# Minibinder variants against an HTH merR-type domain-containing protein

The target is an HTH merR-type domain-containing protein from Gammaproteobacteria.

Target sequence: MFISDISKKTGLSIHTLRYYEQIGLLKNIHRNQSGRRVYTKLDLEWLEWVKRLKSTGMPLEKMQDFAQFRLQGEQTLKQRQELLIAHSVQLKQEIQRLKQEQSIVDYKIEIYAQKMLELE

Starting binder sequence: MTKKERFEDLYDDFFDFVWKNPDDDEGFQKMYDELVAIAEEMKAEGEDVEELFKDLELTKADHIVLKAKAAQ

Folding the sequences together gives this model.
Amino acid sequence: MFISDISKKTGLSIHTLRYYEQIGLLKNIHRNQSGRRVYTKLDLEWLEWVKRLKSTGMPLEKMQDFAQFRLQGEQTLKQRQELLIAHSVQLKQEIQRLKQEQSIVDYKIEIYAQKMLELE
Amino acid sequence: MTKKERFEDLYDDFFDFVWKNPDDDEGFQKMYDELVAIAEEMKAEGEDVEELFKDLELTKADHIVLKAKAAQ
């Protein structure tokens, strides 16, 4: 896969893909004989994981730590697990906060329903 | 080499140039104009180039930010 191919498959712009390489989120990209970057299925799978970590609120520094540990292979499995455990705790806290916000919205919906009945 | 391949190769060099040489406005403008020219040719041939122009504008924004940091 060339950069435009993996951009289409991931939905990440070619700028974002190069930026991720620049900051160490995307590592060890192969080049063909012409010097063009060639992305693999493993690169695609890693990028989909990065998208998930980012969309669930993992800080950039922690994602960079994860990428560095992943590069080191099986010797860092425990460290990678520990990062995900901490992230799961943060996700649980955010879910609880969002449930509280949803209750506020639901209350407002009830108020609007009452106002509409009063306008009959 | 196709125009798409030419664009991708030059964009790759352009991205690296901006991050390595943020204070070189002449080099930036030369590469930017060349990439715009390639994208306009692709557009004239009926290709969808909207994302290519978005990528160029993001890298131009990088140039502006990185140049400001280098001047401190």

All structures and binding effects described here are computed, and however plausible they seem, none has been measured.

## Binder helix 1 and the target surface around Arg18

Round 1 mutates the binder's tryptophan 19 to leucine. In the starting design, which is the first parent, the indole ring rests against target Tyr19 and Gln22.

The variant is a poorer predicted binder, and Trp19 stays. Leu19 reaches only Gln22, and the neighbouring binder Phe15 also loses touch with Tyr19 and Gln22, although binder Asp55 gains a hydrogen bond to target Ser13. The large ring probably both covers this patch and helps seat Phe15.

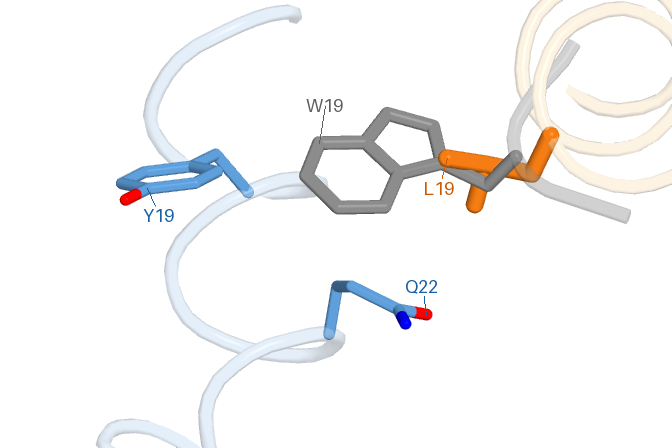
Tryptophan 19 to leucine beside target Tyr19 and Gln22, with the old side chain in gray, the new one in orange and target residues in blue. The close-ups each come from a single predicted structure, whose polar contacts are dashed; the discussion ignores those that don't recur across predictions.

Round 2 changes glutamate 8 to valine. The glutamate lies against target Ile3, hydrogen bonds to Ser4 and forms a salt bridge with Arg36.

This gives a better predicted binder, which becomes the parent. Val8 only grazes Ile3 and Ser4, so the contacts do not explain the gain. One possibility is that the polar interactions did not repay the cost of stripping water from a flexible, charged side chain.

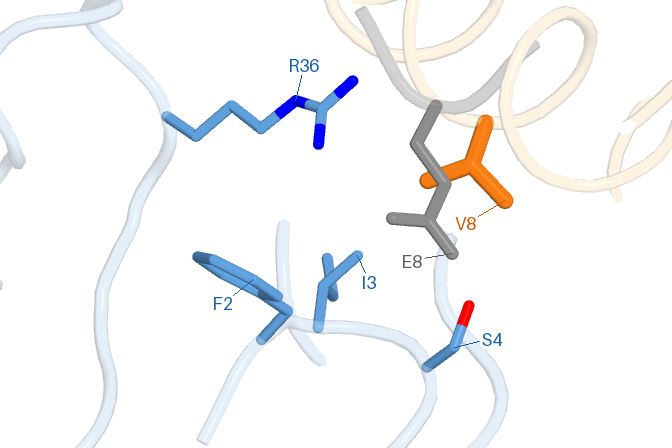
Glutamate 8 to valine, with target Phe2, Ile3, Ser4 and Arg36.

Round 3 takes aspartate 16 to glutamate, lengthening a side chain that forms a salt bridge with target Arg18.

Predicted binding is essentially unchanged, and the parent keeps Asp16. Glu16 makes the same salt bridge, which suggests that the pairing has room for an extra methylene but gains nothing from it.

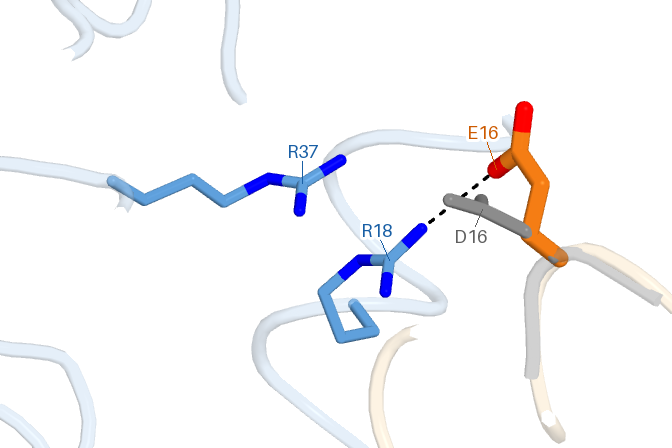
Aspartate 16 to glutamate, with target Arg18 and Arg37.

In round 4 the mutation is aspartate 12 to serine. Asp12 has salt bridges to target Arg18 and Arg37, plus a backbone hydrogen bond to Arg18.

The variant is about level with the parent as a predicted binder and is not carried forward. Ser12 hydrogen bonds to both arginines, while binder Asp55 loses its contact with target Ile14. A negative charge at position 12 appears dispensable.

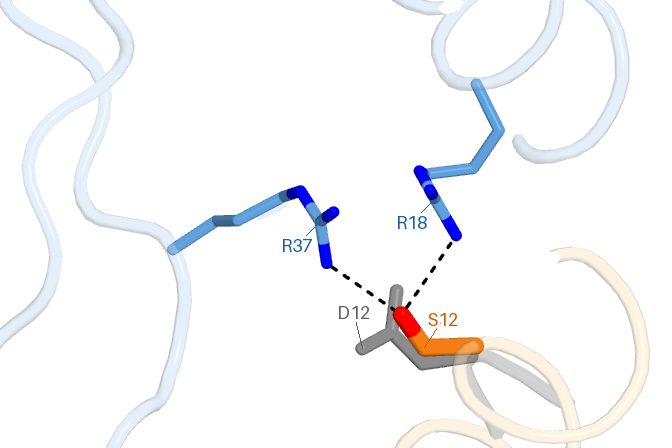
Aspartate 12 to serine, with target Arg18 and Arg37.

Round 5 mutates aspartate 16 to tyrosine, putting an aromatic ring where a carboxylate pairs with target Arg18.

The result is a far poorer predicted binder. Tyr16 cannot be placed reliably, so there are no new contacts to interpret. Since glutamate is tolerated here, the likely cause is the lost charge, the added bulk or both.

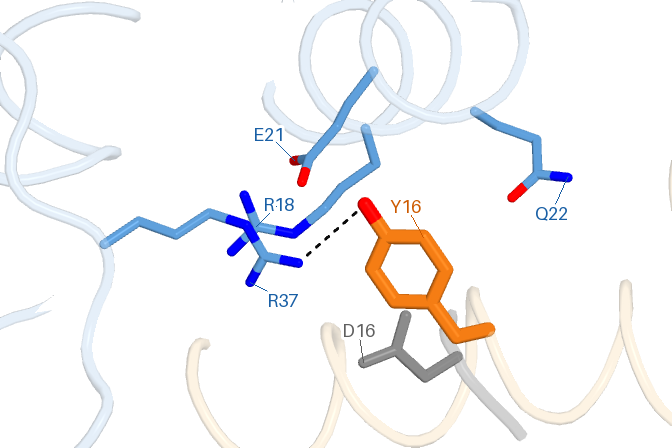
Aspartate 16 to tyrosine, with target Arg18, Glu21, Gln22 and Arg37.

## The aromatic side chains of helix 1

Round 6 changes phenylalanine 15 to tyrosine. The binder's phenyl ring sits among target His15, Arg18, Tyr19 and Gln22.

Adding the hydroxyl makes a poorer predicted binder. Tyr15 still touches His15, Arg18 and Gln22, but it trades packing against target Tyr19 for a hydrogen bond to that residue's backbone. The new bond seems not to compensate for fitting a polar group into a site that suits a plain ring.

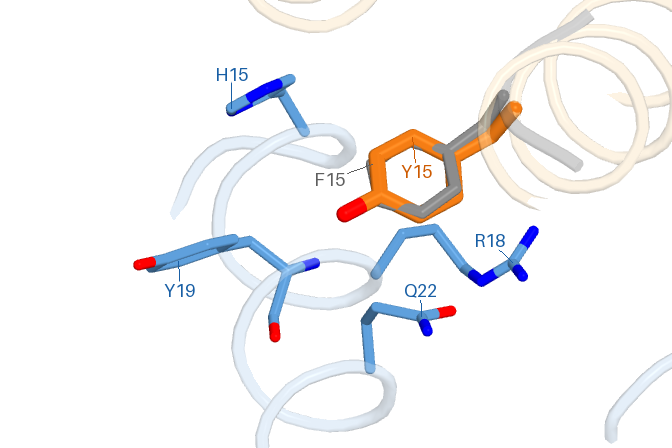
Phenylalanine 15 to tyrosine, with target His15, Arg18, Tyr19 and Gln22.

Round 7 takes tryptophan 19 to glutamate, replacing the ring that covers target Tyr19 and Gln22 with an acid.

This variant is a much poorer predicted binder than the parent. Glu19 offers a hydrogen bond to Gln22 and none of the original packing. Taken with the leucine result, this suggests that the patch needs a broad, mostly nonpolar surface, which leucine partly supplies and glutamate does not.

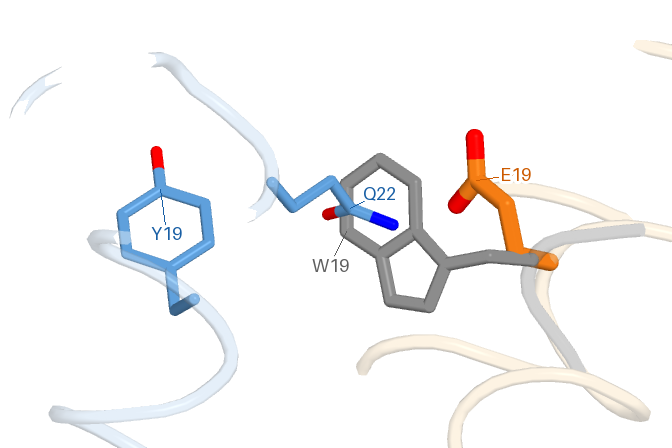
Tryptophan 19 to glutamate, with target Tyr19 and Gln22.

Round 8 mutates phenylalanine 15 to serine, removing the ring that contacts target His15, Arg18, Tyr19 and Gln22.

A far poorer predicted binder results. Ser15 touches only Arg18, and binder Asp12 loses its backbone hydrogen bond to that arginine. New contacts appear nearby: binder Asp16 hydrogen bonds to target Gln22 and pairs with Arg31, and binder Trp19 meets target Ile23. The interface apparently shifts around the gap without making up for the missing ring.

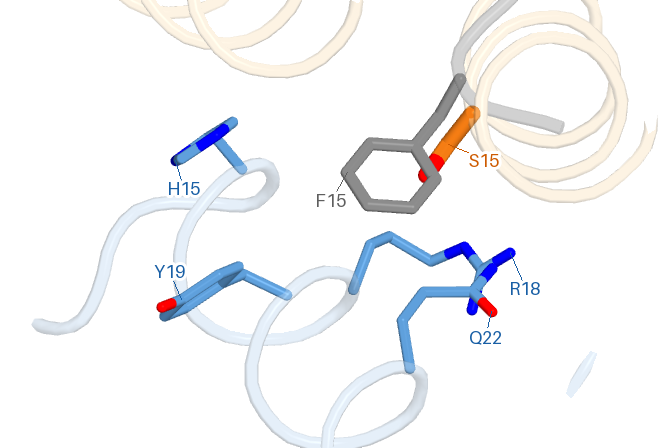
Phenylalanine 15 to serine, with target His15, Arg18, Tyr19 and Gln22.

In round 9 the mutation is tyrosine 11 to valine. The tyrosine lies across target Ile14 and His15.

The variant is a poorer predicted binder by a wide margin. Val11 makes only glancing contact with Ile14 and none with His15. Elsewhere, binder Asp55 gains a hydrogen bond to the Ile14 backbone and binder Asp62 settles against His15. The short, branched side chain probably cannot span the surface that the ring covers.

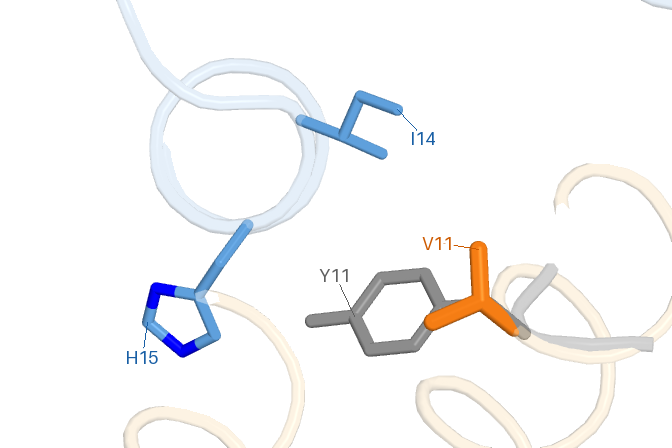
Tyrosine 11 to valine, with target Ile14 and His15.

## The middle of helix 1 and the loop beyond it

Round 10 changes aspartate 12 to glutamate in the Val8 parent. The aspartate bridges target Arg18 and Arg37 and has a backbone hydrogen bond to Arg18.

The longer acid yields a better predicted binder and is carried forward. Glu12 keeps both salt bridges and adds packing against target Ile3 and Arg18. The backbone hydrogen bond goes, as does the contact between binder Asp55 and target Ile14. The extra methylene plausibly adds nonpolar contact while leaving the carboxylate within reach of both arginines.

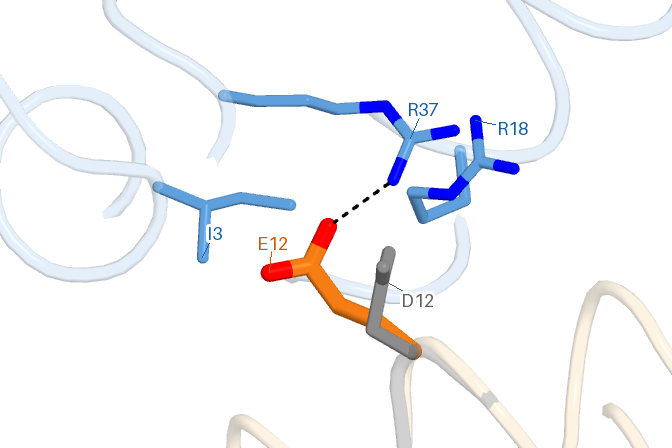
Aspartate 12 to glutamate, with target Ile3, Arg18 and Arg37.

Round 11 takes tyrosine 11 to phenylalanine, deleting the hydroxyl from the ring that rests on target Ile14 and His15.

The two designs are comparable predicted binders, so Tyr11 remains. Phe11 touches the same residues. Binder Asp55 exchanges its hydrogen bond to the His15 backbone for one to target Ser13 and regains contact with Ile14. The ring, more than the hydroxyl, seems to be what counts.

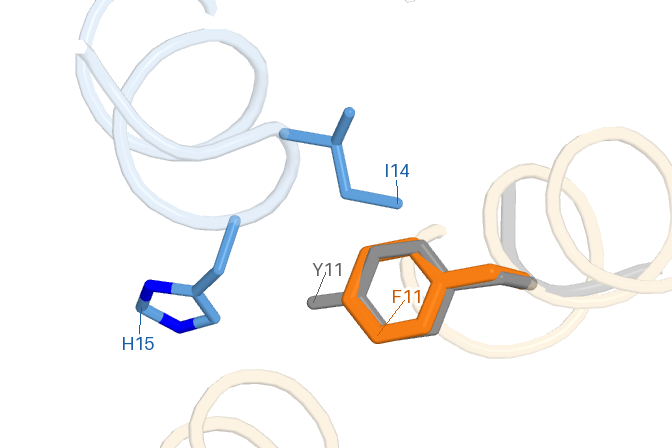
Tyrosine 11 to phenylalanine, with target Ile14 and His15.

Round 12 mutates aspartate 23 to threonine, at a binder loop position that has no persistent contact with the target.

Predicted binding hardly moves, and the mutation is not kept. Thr23 makes no lasting contact either, which is probably why the loss of charge matters so little.

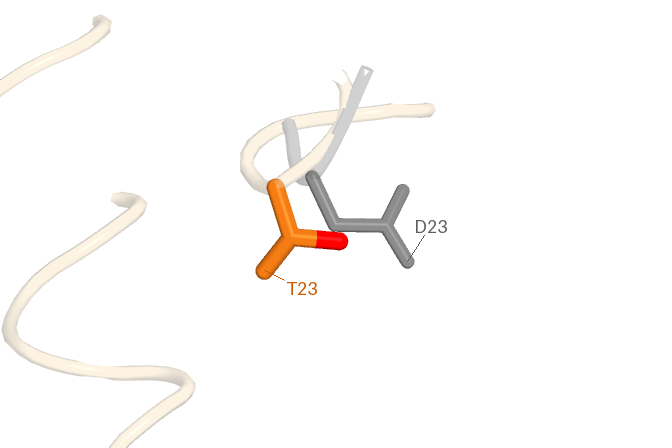
Aspartate 23 to threonine, with no target residue near enough to be drawn.

Round 13 changes phenylalanine 15 to histidine, placing a smaller, polar ring where the phenyl group meets target His15, Arg18, Tyr19 and Gln22.

The design becomes a much poorer predicted binder. The new histidine touches Arg18 alone. Binder Glu12 no longer packs against that arginine, and binder Asp55 loses its hydrogen bond to the backbone of target His15. Aromaticity alone appears insufficient: all three replacements are more polar than phenylalanine, and each gives up some of its packing.

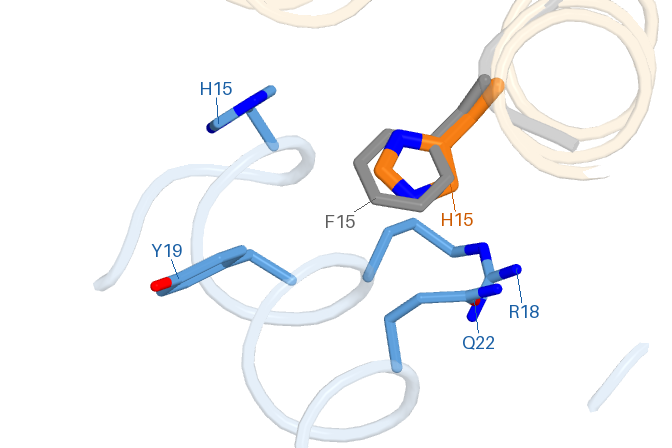
Phenylalanine 15 to histidine, with target His15, Arg18, Tyr19 and Gln22.

In round 14 the mutation is glutamate 12 to valine. Glu12 lies against target Ile3 and Arg18 and has salt bridges to Arg18 and Arg37.

The variant is about as good a predicted binder as the parent, which retains Glu12. Val12 contacts only Ile3, and binder Asp55 loses its hydrogen bond to the target His15 backbone. Glutamate and valine both reach Ile3, whereas aspartate and serine do not, so that nonpolar contact may matter more than charge.

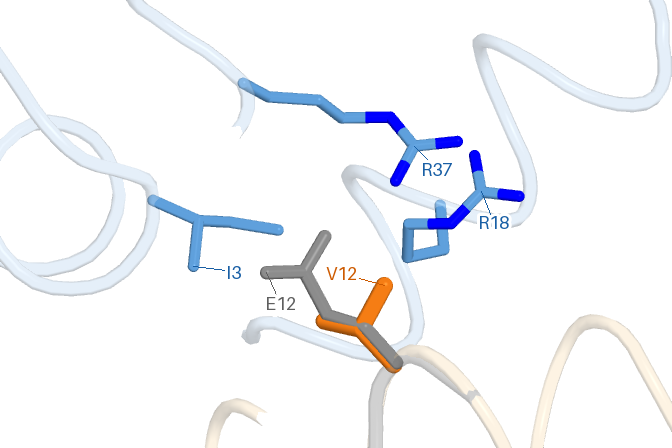
Glutamate 12 to valine, with target Ile3, Arg18 and Arg37.

## Helices 1 and 3 around target Ile14 and His15

Round 15 takes aspartate 55 to histidine on binder helix 3. The aspartate touches target His15 and hydrogen bonds to its backbone.

This makes a far poorer predicted binder. His55 lies against Ile14 and His15 and bonds to the Ile14 backbone instead, while binder Glu12 loses its packing against target Arg18. Ile14 and His15 begin a target helix, where exposed backbone NH groups often favor a small carboxylate. A bulkier, mostly neutral ring is likely a poor substitute.

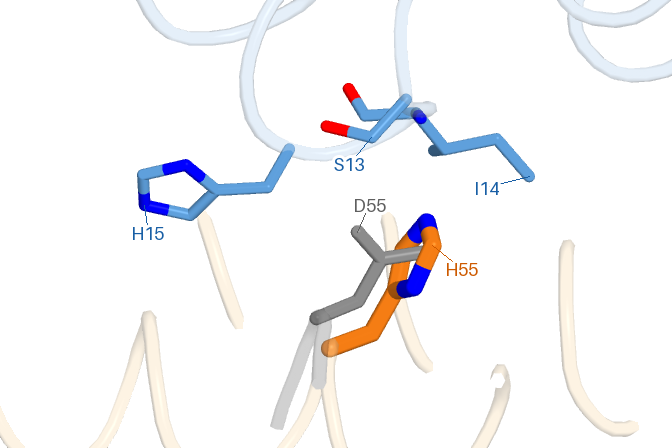
Aspartate 55 to histidine, with target Ser13, Ile14 and His15.

Round 16 mutates tyrosine 11 to histidine, exchanging the ring that spans target Ile14 and His15 for an imidazole.

The outcome is a much poorer predicted binder. The modelled position of His11 is too uncertain to assign contacts. With phenylalanine tolerated and valine not, the position seems to need a side chain that is both large and hydrophobic.

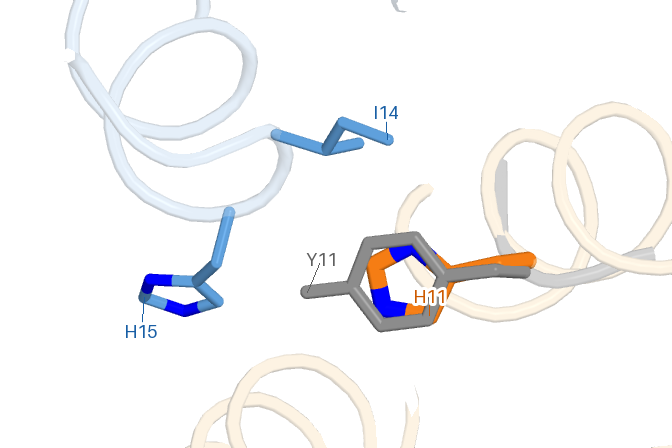
Tyrosine 11 to histidine, with target Ile14 and His15.

Round 17 changes leucine 58 to alanine, shortening a helix 3 side chain that leans on target His15.

The variant is a better predicted binder and becomes the parent. Ala58 still touches His15, while binder Asp55 stops packing against that residue but keeps its hydrogen bond to the backbone. No added contact accounts for the gain. The smaller side chain may let helix 3 sit more comfortably beside the histidine.

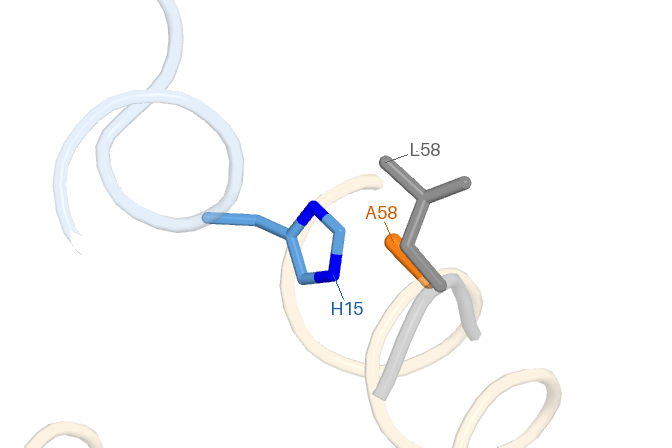
Leucine 58 to alanine, with target His15.

Round 18 takes valine 8 to isoleucine. In the current parent, Val8 rests against target Ile14.

The variant is neither a clearly better nor a clearly poorer predicted binder, and Val8 stays. Ile8 makes the same contact, so its additional carbon appears to fit without contributing much.

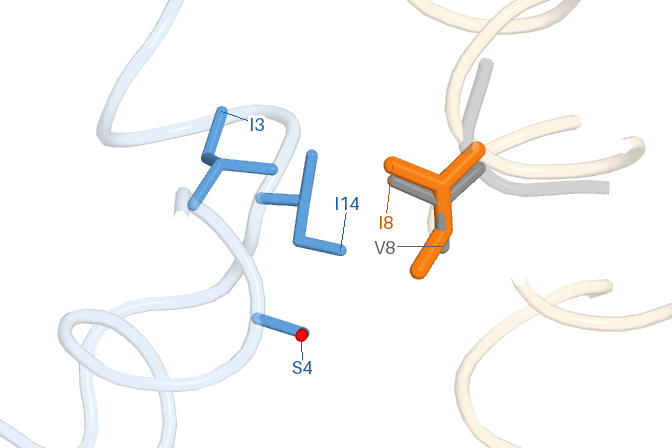
Valine 8 to isoleucine, with target Ile3, Ser4 and Ile14.

## The whole interface

The highest-ranked design combines glutamate 8 to valine, aspartate 12 to glutamate and leucine 58 to alanine. It is a far better predicted binder than the starting design, and its interface is modelled with confidence.

Final binder sequence: MTKKERFVDLYEDFFDFVWKNPDDDEGFQKMYDELVAIAEEMKAEGEDVEELFKDLEATKADHIVLKAKAAQ

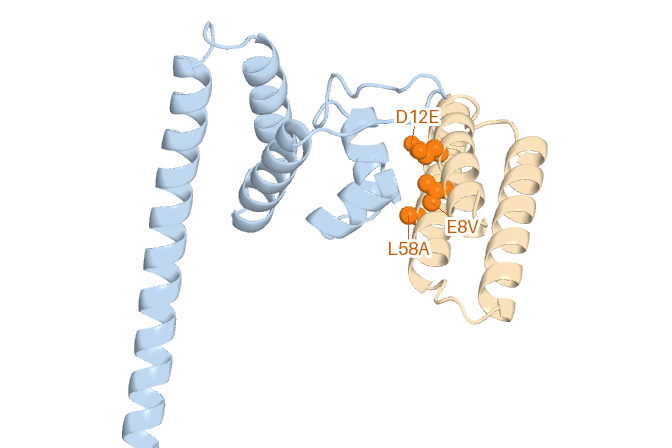
The final complex, with the target in pale blue, the binder in pale orange and the side chains that differ from the start as orange spheres.

The predictions favor a row of large aromatic side chains on binder helix 1. Position 11 takes tyrosine or phenylalanine over target Ile14 and His15. Position 15 does best with phenylalanine among target His15, Arg18, Tyr19 and Gln22, and position 19 with tryptophan over Tyr19 and Gln22.

Around this row, they favor either acid at binder position 16, facing target Arg18, and aspartate at 55, facing the His15 backbone. Position 12 prefers a side chain that reaches target Ile3, whether glutamate or valine. Valine or isoleucine suits position 8, and alanine outranks leucine at 58. Binder Asp9 pairs with target Arg36 and binder Asp62 hydrogen bonds to target His15, but neither is mutated, so their importance is untested.

The mutations to avoid, according to the predictions, are smaller or more polar replacements for the three aromatics, apart from phenylalanine at 11, and bulky rings in place of the acids at 16 and 55.